A phenylalanine on a loop between two short strands is the landmark of this site on the TfoX N-terminal domain-containing protein from Rhodobacterales. All structures and binding effects described here were computed, not measured at the bench.

Target: MPASPELIAHARDLFADIGEITVGGLFGGSALYVEGDVMFACIIAGTIYMKSDGTTQADFINAGSAPFTYPKANGETIVASLMSLPESASDDPDEARDWARLSYAPALKATEKKRIAKARKAAQKAAKS

Starting 85-residue minibinder: SMSKEELKEYFRKQFEIYKEKYEEFKKEGSTEDINDLFDKLGDFFIFLTDEEELKDELLEKLENASEDEKFDILFEMLKKVLYNQ

This is the structural model for those sequences.
């Protein structure tokens, strides 16, 4: 189910100070990008999730965040690369901005790997022509 | 918030919706829409995992794939992350 326009607008307002936010479709939810292609957050099933990695997960956990989890036959898959936005930040754009800035580095690292792959693919196509 | 059963059904429906979108774009010859669809699925995959080996596996499979194989590869890798297969 796509995020409501109201939730999308709220998320844009929360993160406005980090740069120009664009929103795209994401498997029935919404993806939030900065710099055009750096997906630093998403909205899945009404919850804002922030990109995370091993360098940031403790900060999110200490603030009360939980990872995205997905049910499977024998328990759950824990998607620790997605940590919920701390509840304290939901109505606090200054705090939300700080979380988005924390998520920027892991998001950029993921984006750079994809950028390199796309550049290699484009070069291969050009050489083949 | 969604129950476990609701979340499973939500993603099952999303996989079906994206398959239908892909088949429709193929039928229409909408190459730009197909590439955009692949880009969004790839974005979702690299967002869902922090494991460099999984990201490398996706990129290697896509590099070696024909255009006709890419949709199945993206779906397979997304299911691997979500279902731990």
């Amino acid at each position: 189910m796509p995020a409501s326009p109201e939730l999308i607008a709220h998320a844009r307002d929360l993160f406005a100070d980090i740069g120009e936010i664009t929103v795209g479709g994401l498997f029935g939810g919404s993806a939030l990008y900065v710099e055009g292609d750096v997906m630093f957050a998403c909205i899945i099933a009404g919850t804002i999730y922030m990109k995370s990695d091993g360098t940031t997960q403790a900060d999110f956990i200490n603030a009360g965040s939980a990872p995205f989890t997905y049910p499977k036959a024998n328990g759950e898959t824990i998607v620790a690369s997605l940590m919920s936005l701390p509840e304290s930040a939901s109505d606090d754009p200054d705090e939300a901005r700080d979380w988005a800035r924390l998520s920027y580095a892991p998001a950029l690292k993921a984006t750079e790997k994809k950028r390199i792959a796309k550049a290699r693919k484009a070069a291969q196509k050009a050489a083949k022509s | 918030s969604m129950s476990k059963e609701e979340l499973k059904e939500y993603f099952r429906k999303q996989f079906e919706i994206y398959k239908e979108k892909y088949e429709e774009f193929k039928k229409e010859g909408s190459t730009e829409d197909i590439n955009d669809l692949f880009d969004k699925l790839g974005d979702f995959f690299i967002f869902l995992t922090d494991e460099e080996e999984l990201k490398d596996e996706l990129l290697e499979k896509l590099e070696n794939a024909s255009e006709d194989e890419k949709f199945d590869i993206l779906f397979e890798m997304l299911k691997k992350v979500l279902y731990n297969q």

Binder helices 1 and 2 surrounded that residue, Phe27, while helix 3 lay along a basic target helix. Replacements are always in the binder, and other residues are the target's unless I say otherwise. Each variant was built on the incumbent, the best design so far.

The first variant combined L7D, at a leucine resting on Phe68 and Tyr70, with D50Q, at a loop aspartate beside Ser81 and the like-charged Asp53. Its predicted affinity sank far below the incumbent's. No reliable pose emerged, though a charge against aromatic rings is a plausible culprit.

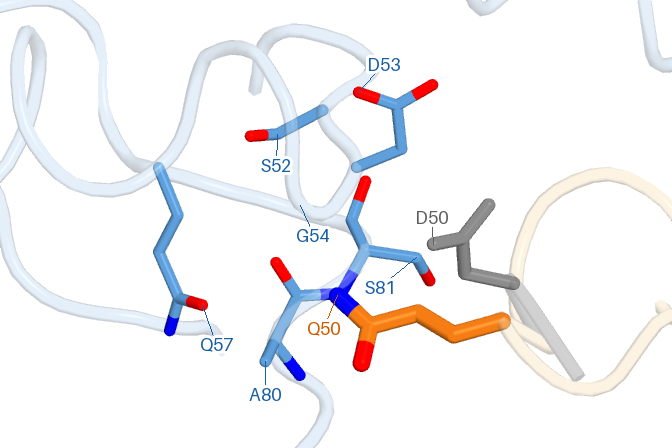
D50Q near Asp53 and Ser81, with the old side chain gray, the new one orange and target residues blue. In every panel, a dashed line is a polar contact in that particular model; the text counts only contacts that most of the models share.

L7V changed the same leucine, alongside F15E, where helix 1 touched Phe27. Think of the pair as neutral for predicted binding. Valine met Tyr70 and Pro71, and glutamate still reached Phe27, which may explain the tolerance.

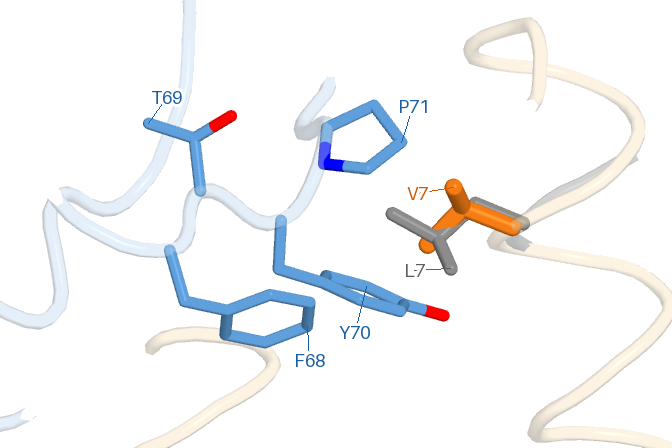
L7V beside Phe68, Tyr70 and Pro71.

Q14L replaced a glutamine that touched Phe27 and hydrogen-bonded to the Gly28 backbone, and E63W a glutamate paired with Arg120 and Gln124. According to the prediction, this binder was far worse at holding the target. Its pose was uncertain, but neither new side chain could reproduce those polar links.

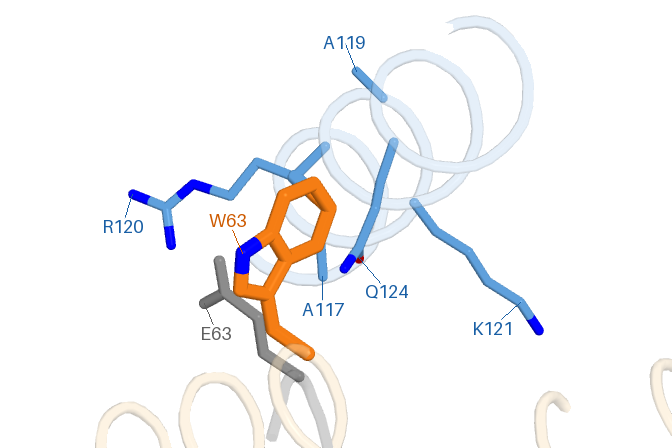
E63W near Arg120 and Gln124.

Next came L59F, at a helix 3 leucine against Lys113 and Ala117, with N84G, at an asparagine grazing Lys72. Grafting them onto the incumbent improved its modelled grip, and both were kept. The ring also reached Lys114, perhaps covering more of the lysines' hydrocarbon stems, while glycine only brushed Thr77. Neither replacement was tested alone.

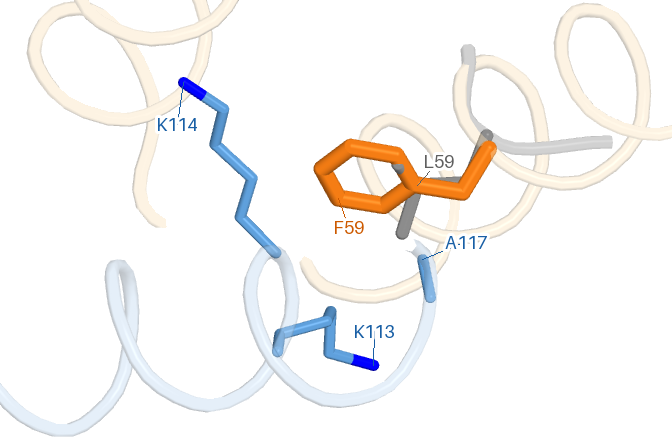
L59F with Lys113, Lys114 and Ala117.

L7F and Q14F altered the leucine on Phe68, Tyr70 and Pro71 and the glutamine bonded to Gly28. Predicted binding deteriorated sharply. The first ring kept the leucine's partners and the second met Leu26 and Phe27, but the Gly28 bond vanished, as did one from binder Tyr10 to Phe27. Added bulk may have unsettled the loop contacts.

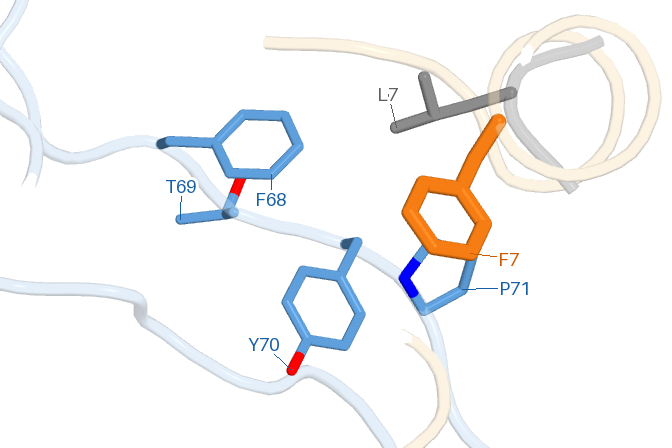
L7F against Phe68, Tyr70 and Pro71.

F59L reverted the ring lying on Lys113, Lys114 and Ala117, while Y83K replaced a helix 4 tyrosine resting on Tyr70. Affinity probably stayed level with the incumbent's. Leucine kept only Lys113 and lysine made glancing contacts, though a new salt bridge from binder Lys4 to Glu76 may have compensated. Neither ring looked indispensable.

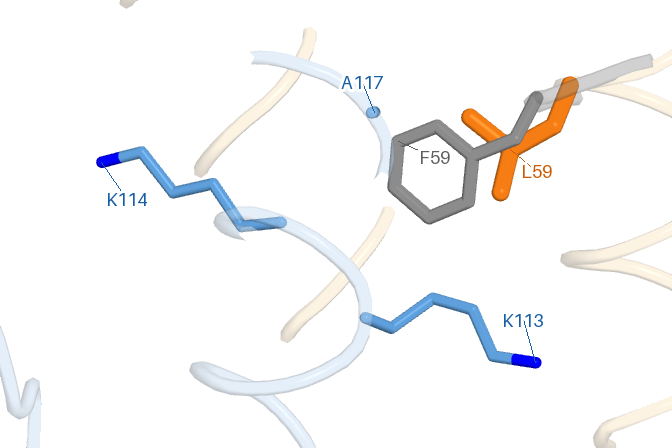
F59L with Lys113, Lys114 and Ala117.

F47A, on its own, trimmed a helix 2 phenylalanine that contacted Met39 through Cys42, Lys51 and Leu82. Think of it as a predicted upgrade, and it was carried forward. Alanine retained Met39, Leu82 and the backbone bond to Ser81, and binder Leu48 gained Phe68. The ring may have been too large for the helix to seat well, despite its many contacts.

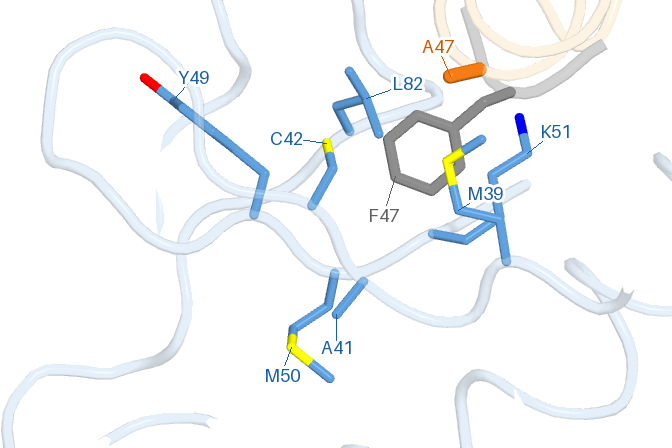
F47A near Met39, Cys42, Lys51 and Leu82.

F15M swapped another phenylalanine, one touching Phe27. The prediction made the binder far worse at holding the target. Methionine still met Phe27, but binder Tyr10 and Gln14 lost their bonds to Gly28. Since glutamate had been tolerated here in an earlier pair, a simple need for an aromatic ring does not explain this.

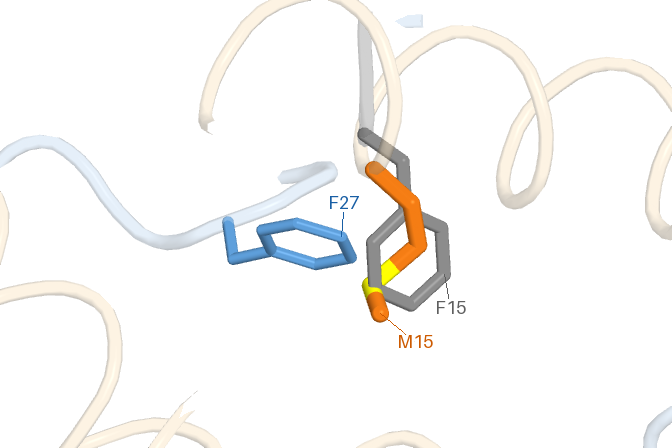
F15M beside Phe27.

V81Q changed a helix 4 valine that only skimmed Thr77. Grafting it on loosened the computed grip. Glutamine was equally peripheral, yet binder Gln14 lost hold of Gly28, so the effect was possibly indirect, through the binder's own packing.

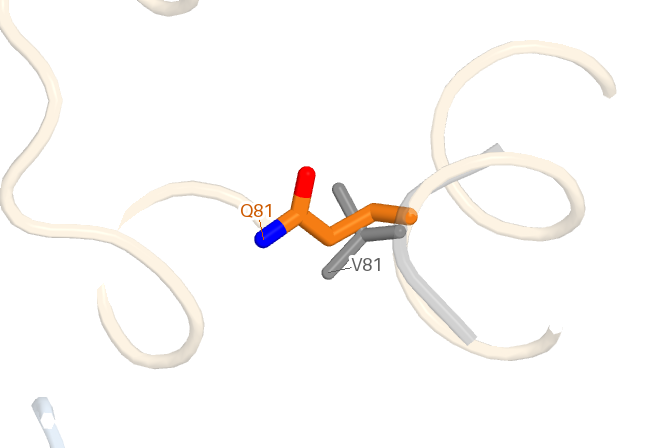
V81Q, with no target residue close enough to be drawn.

Y10V removed a tyrosine that touched Met1 and bonded to the Gly28 and Gly29 backbone, and F59E the ring on Lys113 and Lys114. Modelled binding deteriorated greatly. No trustworthy pose was found. Valine cannot make those bonds and glutamate is a poor nonpolar cover, so either could have contributed.

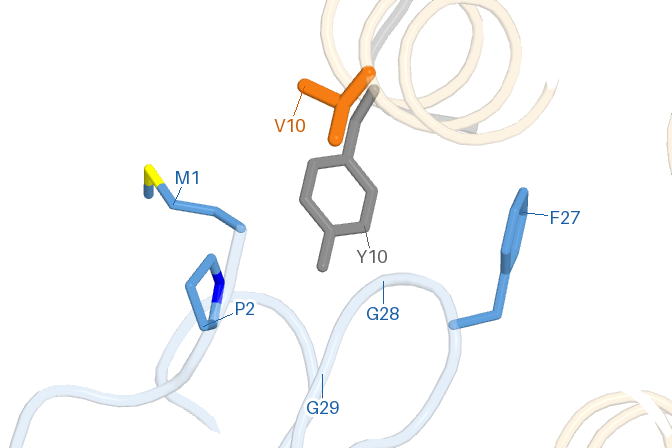
Y10V near Met1, Phe27, Gly28 and Gly29.

K8W replaced a lysine against Pro71, and F44I a phenylalanine against Leu26 and Phe27. Affinity probably fell far below the incumbent's. The pose shifted: tryptophan found no stable partner, isoleucine kept only Phe27, and binder Phe11 left Phe68 and Tyr70. The hydrophobic center apparently fitted less well.

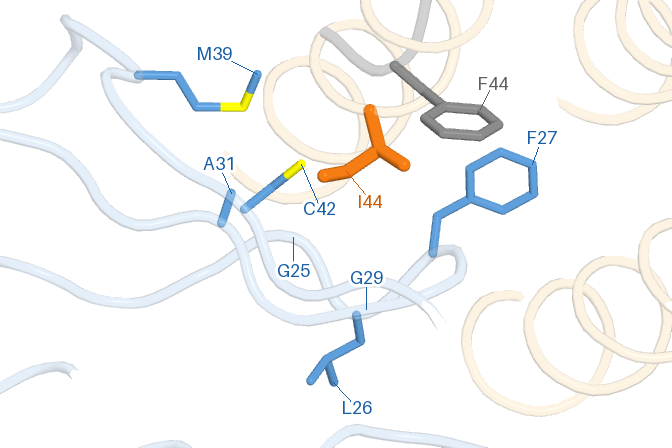
F44I near Leu26, Phe27 and Met39.

Y18I changed a tyrosine that touched Phe27 and bonded to its backbone, while E67R reversed a charge paired with Lys121. Think of these as a predicted downgrade. Isoleucine kept the contact without the bond, and arginine had no lasting partner, so either lost polar link could be responsible.

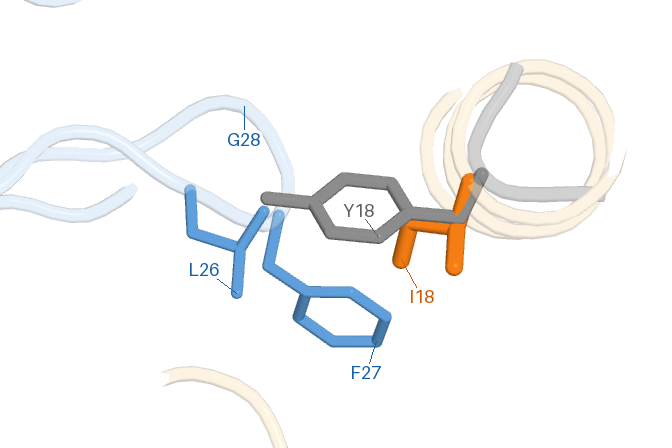
Y18I beside Leu26, Phe27 and Gly28.

F59E, at the ring on the two lysines, was then paired with Y83W, at the tyrosine on Tyr70. According to the prediction, the binder held the target far less well. Glutamate formed no stable contact despite the nearby positive charges, and tryptophan only grazed Tyr70 and Ala73. Lost packing at both places is a possible cause.

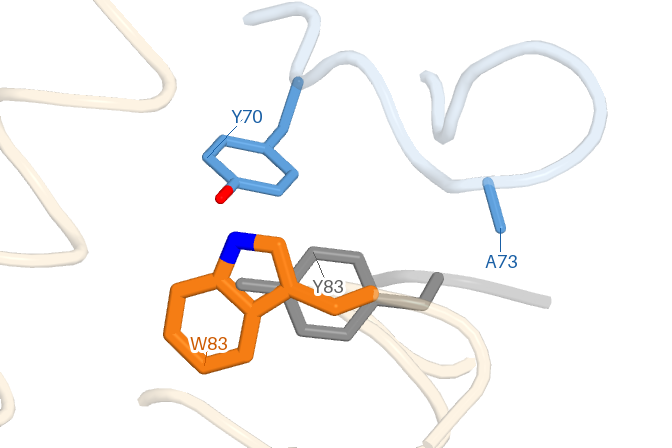
Y83W near Tyr70 and Ala73, with the old binder laid onto the new pose.

A47F changed the alanine on Met39 and Leu82, together with F59E at the ring covering Lys113 and Lys114. Grafting both on greatly loosened the predicted grip. The restored phenylalanine regained its old contacts, while glutamate merely brushed Lys113 and Arg120. Undoing a helpful replacement probably hurt, and every variant with this glutamate had fared badly, though always with a second change.

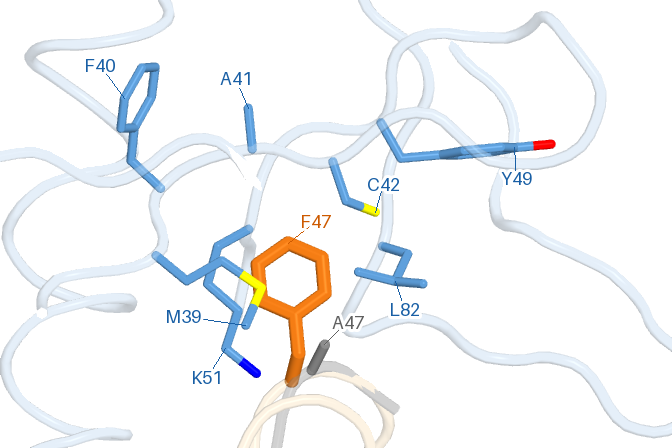
A47F near Met39, Cys42, Lys51 and Leu82.

K40D replaced a helix 2 lysine touching Gly25, and D50N the loop aspartate against Asp53 and Ser81. Computed binding improved, and this became the incumbent. The new aspartate touched Leu26 and bonded to the Phe27 backbone, while asparagine bonded to Lys51 and the Ser52 backbone. These bonds, and less negative charge near Asp53, may have outweighed the salt bridges that binder Asp39 lost. The credit cannot be split.

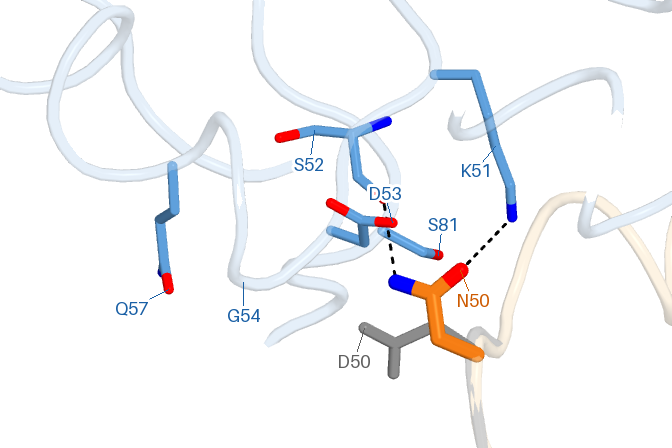
D50N near Lys51, Ser52, Asp53 and Ser81.

Y18L and Y83L replaced two hydrogen-bonding tyrosines, one engaging the Phe27 and Gly28 backbone and the other Tyr70. Affinity probably sank far below the incumbent's. The first leucine still touched Phe27, the second made only fleeting contacts, and binder Asp40 let go of the loop. Since lysine had been tolerated at binder position 83, I suspect position 18 more.

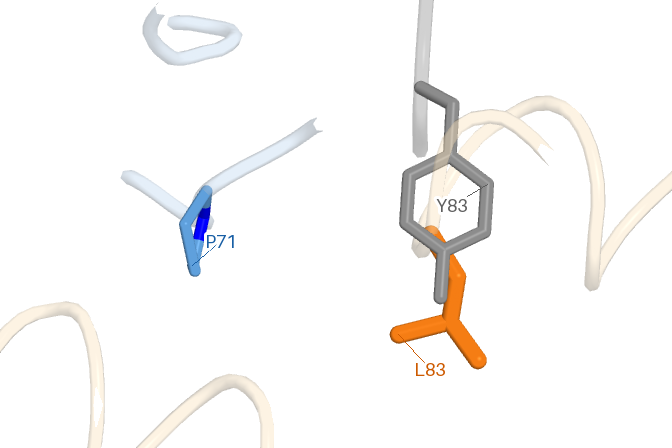
Y83L near Pro71, with the old binder laid onto the new pose.

S30N changed a loop serine with no stable target contact, and D43N an aspartate that touched Met39, bonded to Tyr33 and formed a salt bridge with Lys114. Think of this as a large predicted downgrade. The loop asparagine stayed unengaged, while the other bonded to Gly25, Tyr33 and Lys114. These neutral bonds likely failed to replace the charge pair, and binder Tyr18 and Asp40 also lost their bonds to Phe27.

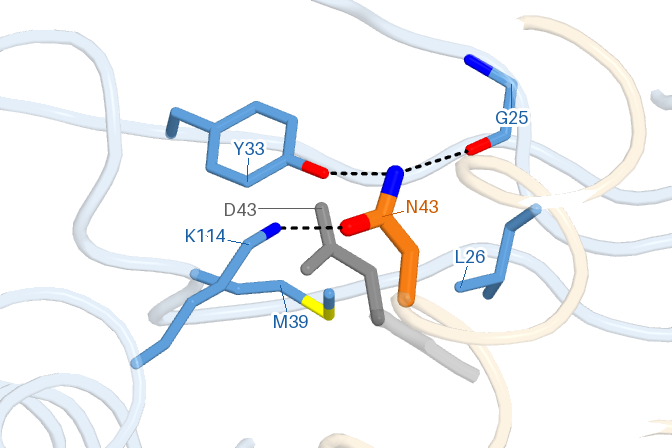
D43N with Gly25, Tyr33, Met39 and Lys114.

The best design carried K40D, F47A, D50N, L59F and N84G. It was predicted to bind far better than the start, with a confidently modelled interface.

Final sequence: SMSKEELKEYFRKQFEIYKEKYEEFKKEGSTEDINDLFDDLGDFFIALTNEEELKDELFEKLENASEDEKFDILFEMLKKVLYGQ

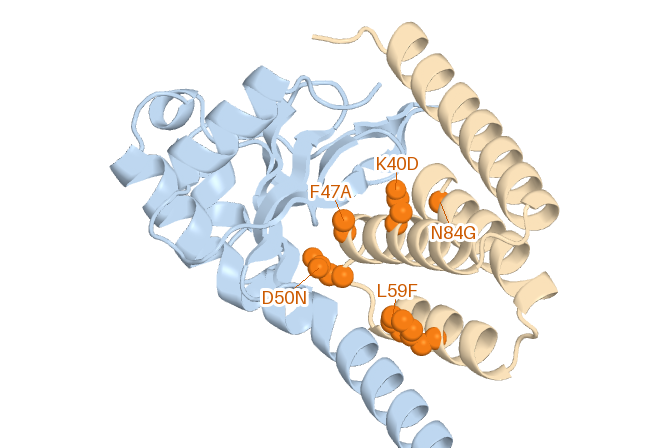
The final complex, with the target pale blue, the binder pale orange and side chains that differ from the start as orange spheres.

The predictions favor a binder that surrounds Phe27 with hydrophobic side chains (binder Phe11, Phe15, Leu41 and Phe44) and hydrogen-bonds to that loop's backbone (binder Tyr10, Tyr18 and Asp40). They also favor keeping glutamine at binder position 14 and a modest aliphatic residue at 7, facing Tyr70. Binder position 47 did better small, with the surrounding backbone bonded to Lys51 and Ser81, and asparagine suited position 50. Along the basic helix, the preferred arrangement was a nonpolar residue at binder position 59, with acids such as binder Asp43, Asp56 and Glu63 pairing with Lys114, Lys113 and Arg120.

The models argue against trading the loop's hydrogen-bond partners for hydrophobics, a large ring at binder position 47, glutamate at 59, and neutralizing 43. Apart from position 47, those warnings rest on paired replacements and are correspondingly less certain.